The target is a DUF4019 domain-containing protein.

Target sequence: MALLAAACGVKENMELAGQEVESFHSQYDKQDYPAIWRTTSREFRKVTTEKDFERLLVAIRTKLGAVKSSEQSGWQANTNNGVSTVVINTKTSFEKGDGIETFTFVKEGEGLKLLGYNINSDALIYN

Starting binder sequence: DKKKEIKKAVKKVAKEVVKEAKKGASYDDIYAILRRFLEKYREYGYSYLQNIFQSSLKKSGLPPSDRAALEMIFLFAMKELGLLV

This is the structural model for those sequences.
């Protein structure tokens, strides 16, 4: 059945996206920003450079500190014109405050690459 | 009141950058629009502006990839204005 095959593909991409979020947070905690950059998609790299993205991550890390805990608060999977994306929202507790993160992944080959990253936190403004 | 006026302004700039993105505007051009907007509204809560911007993009019908790009440009503009520093 087409629905069962689609559900298997979505489940696999959701599991991969969860693993990528965990990897992102681990690399962020280690301040290994080049490792995070290596996970970015071709389209992500049209929006920014490695230097600028790493500077953004440094600013966030300085203001919020390391991740204490994180949980998914929402997700969305889409396929448009043969392009598969997965969006994950997290409620993340950092050492110095809380934030809502949005991870957007795109399927490139057999893996998921970071297509977008966003964070909304009052602590980024007031720390 | 001020919150109602600010909400309208954020919705307006969101529509503007969506139009510019659909016309093929460069990300540098879109950044300039968002940076000028944020400079004008720098006395307001930027998390609030960011939330409205994100909500407006969801309502635009843009694919997730286009929304992600515009949201990141907004975040970079906030960072460059010292809002994350």
């Amino acid at each position: 059945m087409a629905l069962l095959a689609a559900a298997c593909g979505v489940k696999e991409n959701m599991e991969l996206a969860g693993q990528e979020v965990e990897s992102f947070h681990s690399q962020y905690d280690k301040q290994d920003y080049p490792a995070i950059w290596r996970t970015t998609s071709r389209e992500f790299r049209k929006v920014t450079t490695e230097k600028d993205f790493e500077r953004l991550l440094v600013a966030i890390r300085t203001k919020l500190g390391a991740v204490k805990s994180s949980e998914q608060s929402g997700w969305q999977a889409n396929t448009n014109n043969g392009v598969s994306t997965v969006v994950i929202n997290t409620k993340t507790s950092f050492e110095k405050g809380d934030g809502i993160e949005t991870f957007t992944f795109v399927k490139e080959g057999e893996g998921l690459k970071l297509l977008g990253y966003n964070i909304n936190s009052d602590a980024l403004i007031y720390n | 009141d001020k919150k109602k006026e600010i909400k309208k302004a954020v919705k307006k700039v969101a529509k503007e950058v969506v139009k510019e993105a659909k016309k093929g505007a460069s990300y540098d051009d879109i950044y300039a629009i968002l940076r000028r907007f944020l400079e004008k509204y720098r006395e307001y809560g930027y998390s609030y502006l960011q939330n409205i911007f994100q909500s407006s993009l969801k309502k635009s019908g843009l694919p997730p990839s286009d929304r992600a790009a515009l949201e990141m440009i907004f975040l970079f503009a906030m960072k460059e204005l010292g809002l994350l520093v």

All structures and binding effects described here are computed predictions, and none has been measured in the lab.

The first mutant carries S47T in helix 3 of the binder, and predicted binding moves upward. Serine hydrogen-bonds to the target's D122 and, through its backbone, to target N120. Threonine keeps the D122 bond and also rests against both residues, so its extra methyl probably adds fit without sacrificing the hydroxyl. This mutant becomes the parent sequence.

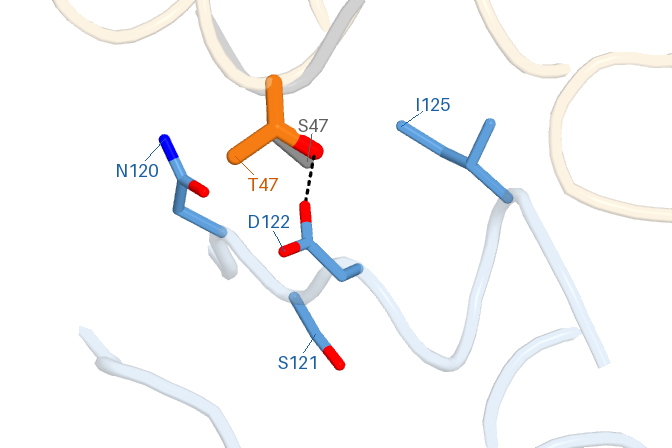
S47T beside target N120, S121, D122 and I125, with the old side chain gray, the new one orange and target residues blue. These views use one predicted model apiece and draw its polar contacts as dashes; the description keeps to bonds found in a majority of the models.

Next to the parent sequence, the K79L+L84I mutant is predicted to bind better. In helix 4, lysine 79 lies against target R55 and L56, while leucine touches L56 and removes a positive charge from beside the arginine. In the terminal loop, position 84 trades contact with target L124 for a light brush with L56, L124 and Y126. Neither change can be credited alone, and both are carried forward.

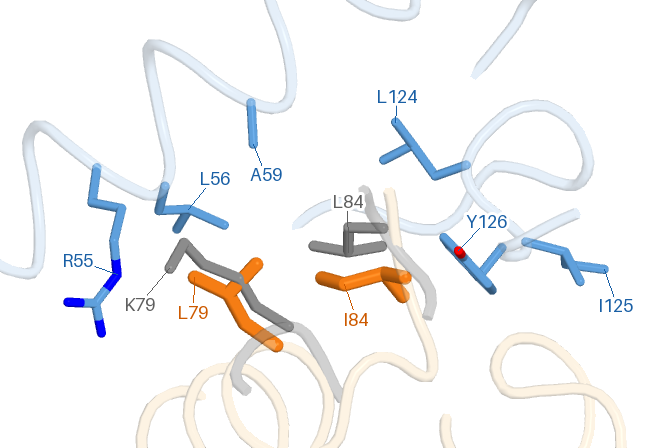
K79L+L84I with target R55, L56, A59, L124, I125 and Y126.

If the binder takes on A68V+I84V, its modelled engagement with the target is impaired. Valine 68 in helix 4 keeps alanine's contact with target T104 and reaches G116, but the shorter side chain at 84 has no lasting contact. Binder Y46 also loses its hold on target I119, S121 and L124. Either change could be responsible, and neither is kept.

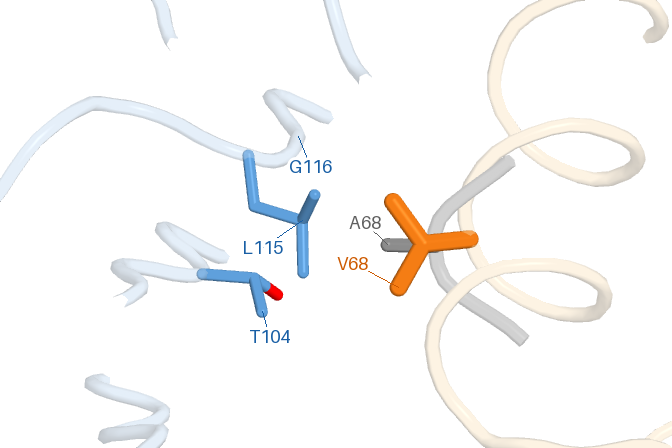
A68V with target T104, L115 and G116.

With the parent sequence as the baseline, L75Q leaves predicted affinity about level. Leucine in helix 4 sits against target L56 and N118. Glutamine gives up L56 but hydrogen-bonds to N118 and the backbone of target Y117 and I119. The polar bonds seem to offset the lost hydrophobic contact, and the parent keeps leucine.

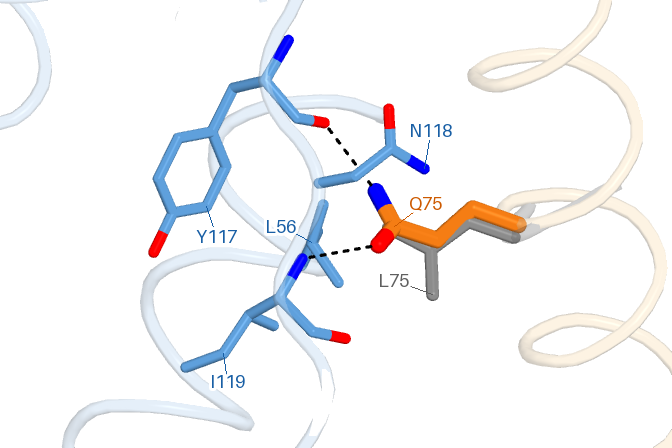
L75Q with target L56, Y117, N118 and I119.

T47S+V85D is expected to make the binder less potent than the parent. Serine retains the hydrogen bonds to target N120 and D122 but loses threonine's close fit along N120, S121, D122 and I125. At the C-terminus, valine touches target A59 and makes a backbone bond with L124, whereas aspartate only grazes target K63. Undoing the earlier gain at 47 plausibly explains part of the drop, and both changes are discarded.

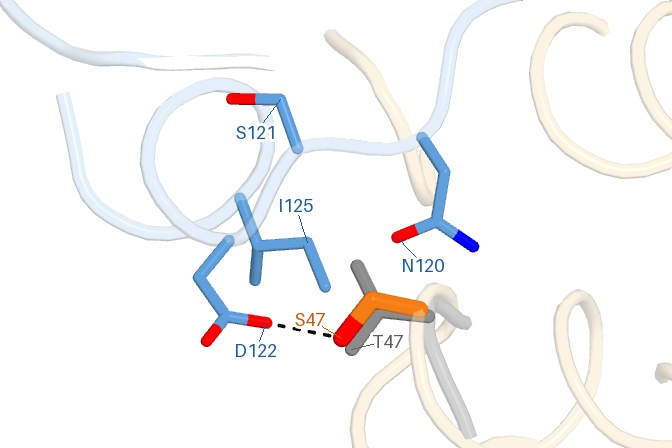
T47S with target N120, S121, D122 and I125.

For M72V+I84V, predicted binding goes sharply downward. Methionine in helix 4 spans target F44, V47, G116 and Y117, but valine reaches only F44, and position 84 again loses contact. A short, branched side chain probably underfills the hydrophobic patch at 72, although the pair does not isolate that effect. The parent stands.

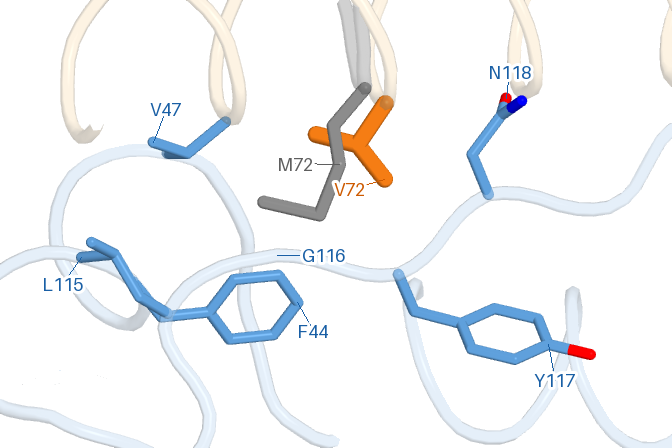
M72V with target F44, V47, L115, G116, Y117 and N118.

Compared with the parent, the T47H+Q50D mutant binds far worse in the prediction. Histidine preserves the hydrogen bonds at 47 but, of threonine's nonpolar contacts, keeps only target I125. One helical turn away, aspartate still bonds to target N118 and N120 but loses glutamine's bond to the I119 backbone. It is shorter and lacks an amide donor, which may matter here. Neither change is kept.

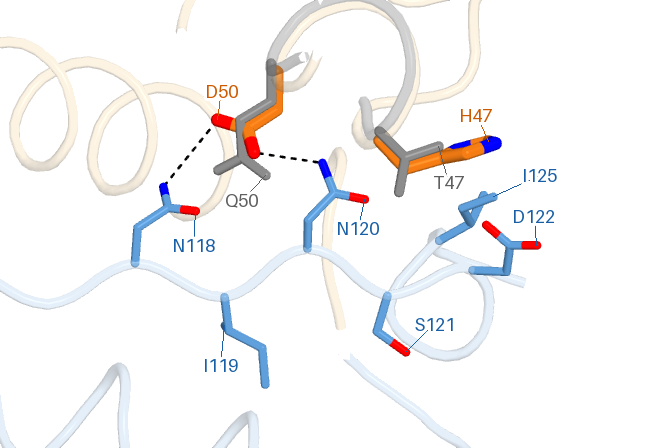
T47H+Q50D with target N118, I119, N120, S121, D122 and I125.

With I33T, the binder's predicted engagement is essentially preserved. Neither residue at this helix 2 position makes a sustained contact with the target, which fits the neutral result. The parent keeps isoleucine.

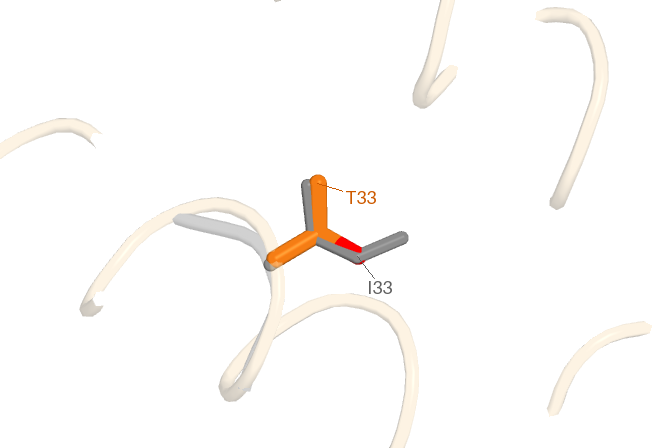
I33T, with no target residue near enough to be drawn.

Taking the parent as the baseline, S65K holds computed affinity about where it is. Serine in helix 4 touches target L115, and lysine does the same while extending to target E43. Approaching an opposite charge brings no evident benefit, perhaps because solvent screens it, and serine stays.

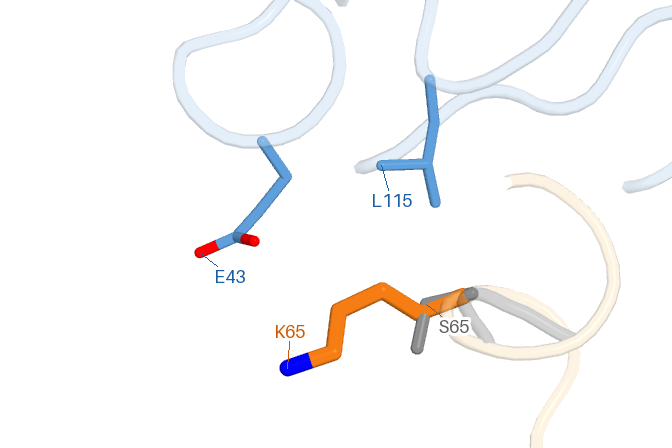
S65K with target E43 and L115.

Q50Y+P63T is predicted to render the binder much less potent. Tyrosine lies against target N118 and N120 but makes none of glutamine's hydrogen bonds, and binder T47 loses its backbone bond to N120. In the loop before helix 4, threonine gives up proline's faint contact with target N80. The broken polar network is the likelier cause, though unproven, and both changes are dropped.

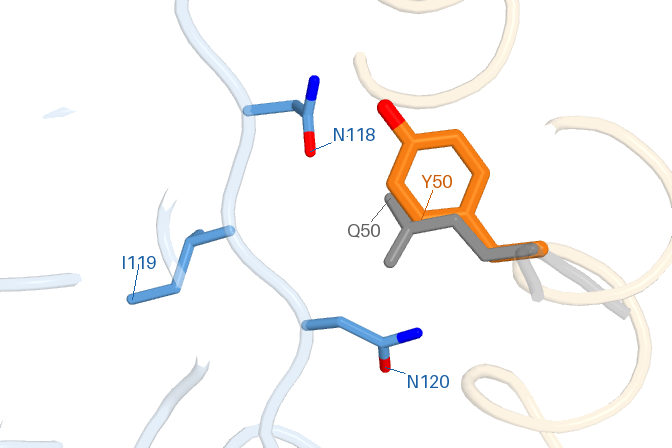
Q50Y with target N118, I119 and N120.

For P63D, predicted binding shows no real shift. Aspartate, like proline, only skims target N80, while binder P64 gains contact with target T85 and binder R67 loses its bond to target Q76. This peripheral position evidently does not require proline, which adds suspicion to Q50Y in the previous mutant. The parent is unchanged.

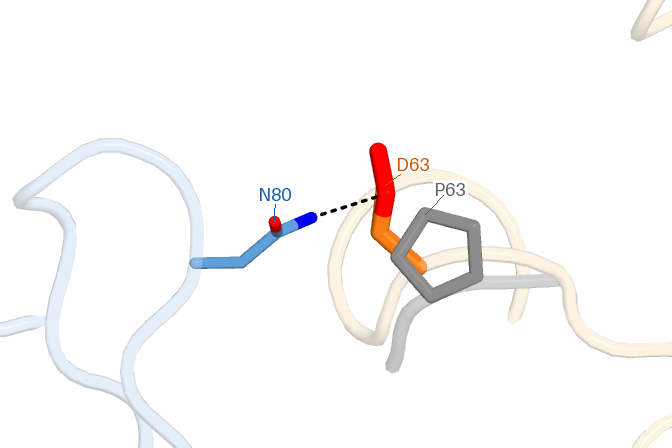
P63D with target N80.

Next to the parent, the I84Q mutant is predicted to bind worse. Isoleucine's light contacts with target L56, L124 and Y126 disappear, and binder Y46 loses its contacts with target I119, S121 and L124. Since both glutamine and valine lose touch with the target, a larger hydrophobic side chain may help seat the terminal loop. Isoleucine stays.

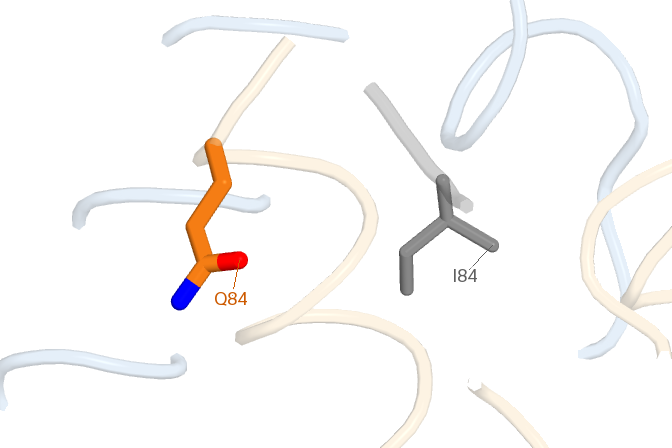
I84Q, with the old binder laid onto the new pose and no target residue near enough to be drawn.

If the binder takes on T47Y+L75N, its computed engagement is severely impaired. Tyrosine covers target N120, S121 and I125 but loses the hydrogen bonds to N120 and D122, and binder Q50 also lets go of N120. Asparagine 75 bonds to target N118 but leaves L56, without the backbone bonds glutamine makes there. Both sites may contribute, and neither change is kept.

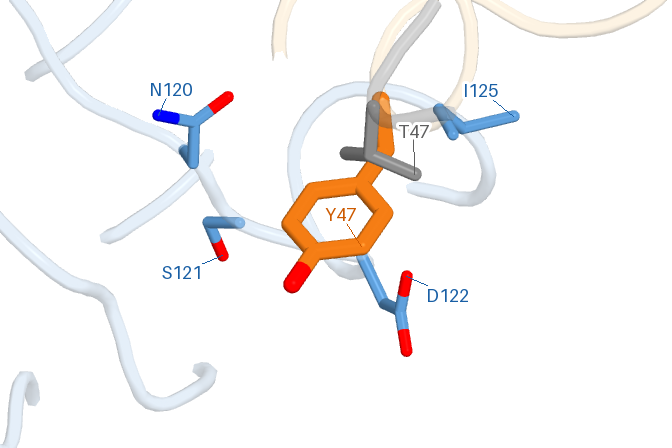
T47Y with target N120, S121, D122 and I125.

Against the parent baseline, L79K+G82S lowers predicted affinity greatly. Lysine still touches target L56 and adds A59, but returns a positive charge to the neighbourhood of target R55. In the terminal loop, serine grazes target I125 where glycine grazes Y126. Charge repulsion or the loss of glycine's backbone freedom could be responsible, but the contacts alone do not explain so large a drop. The parent is retained.

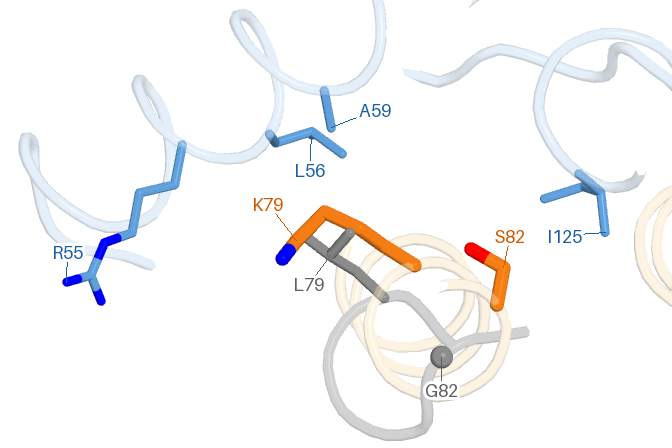
L79K+G82S with target R55, L56, A59 and I125.

V85K is expected to leave the binder less potent than the parent. Valine's contact with target A59 and its backbone bond with target L124 both vanish, and lysine finds no stable partner. Together with the aspartate mutant, this suggests that a charged side chain seats the C-terminus poorly. Valine stays.

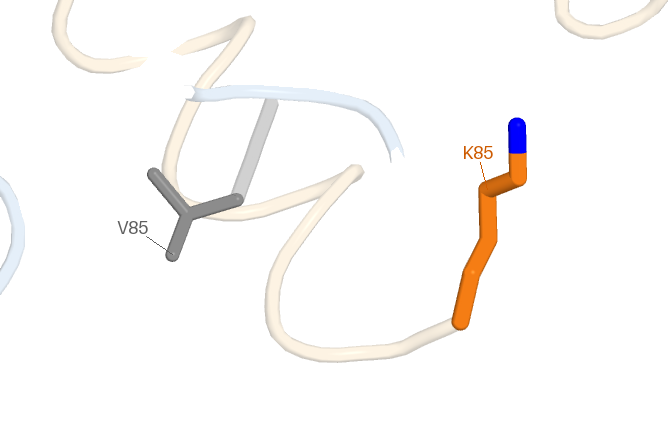
V85K, with the old binder laid onto the new pose and no target residue near enough to be drawn.

For A21L+Y46V, predicted binding moves upward. Position 21 in helix 1 has no lasting target contact as either residue. In helix 3, tyrosine bonds to the backbone of target I119 and S121 and lies against L124 and I125, all of which valine gives up. Binder P64 and L75 gain contacts with target T85 and I119, respectively, but these also appear in weaker mutants. The contacts therefore do not explain the gain, and they caution against blaming earlier drops on Y46 losing its hold. Both changes are carried forward.

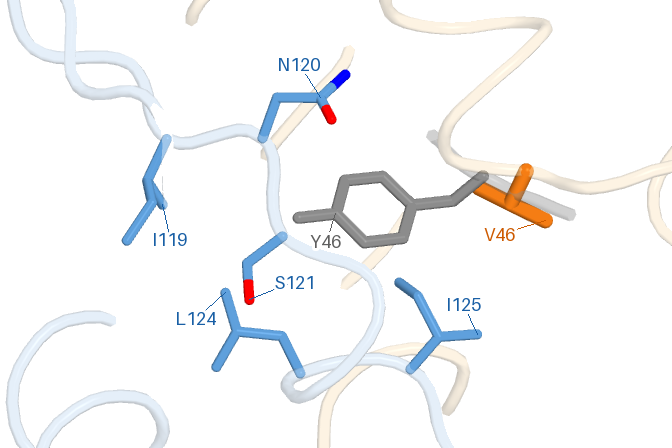
Y46V with target I119, N120, S121, L124 and I125.

The best design combines A21L+Y46V+S47T+K79L+L84I. It is predicted to bind far better than the starting sequence, and its interface is modelled with confidence.

Final binder sequence: DKKKEIKKAVKKVAKEVVKELKKGASYDDIYAILRRFLEKYREYGVTYLQNIFQSSLKKSGLPPSDRAALEMIFLFAMLELGLIV

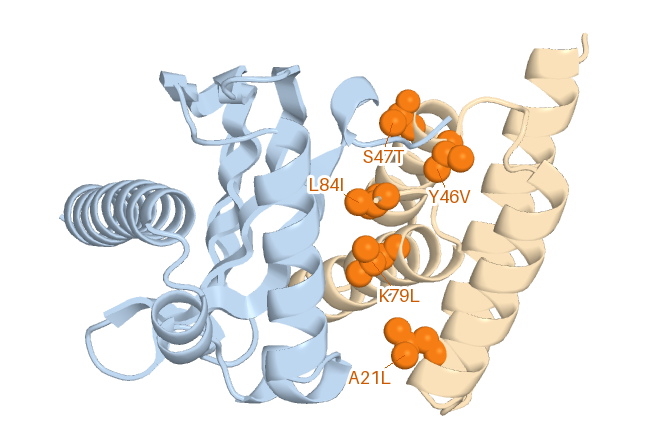
The final complex, with the target pale blue, the binder pale orange and side chains that differ from the start shown as orange spheres.

For this target, the predictions favor a precise polar fit from helix 3 beside a largely hydrophobic face on helix 4. Binder position 47 suits threonine, which combines hydrogen bonding and close contact around target N120 and D122. Position 50 suits glutamine, whose amide engages target N118, N120 and the I119 backbone. Mutants with a ring at either position, or aspartate at 50, fare much worse, though each carries a second change.

On helix 4, the predictions favor a long hydrophobic side chain at 72 against target F44 and V47, and leucine at 79 beside target R55 and L56, both judged from paired changes. Position 75 accepts leucine or glutamine. Binder F76, which is never varied, covers target T48, D52, F53 and L56, and binder E80 forms a salt bridge with target R55 in the final model. The terminal loop does best with isoleucine at 84 and valine at 85, so shorter or polar residues at 84 and charges at 85 are best avoided. The changes tried at 33, 63 and 65 make little predicted difference.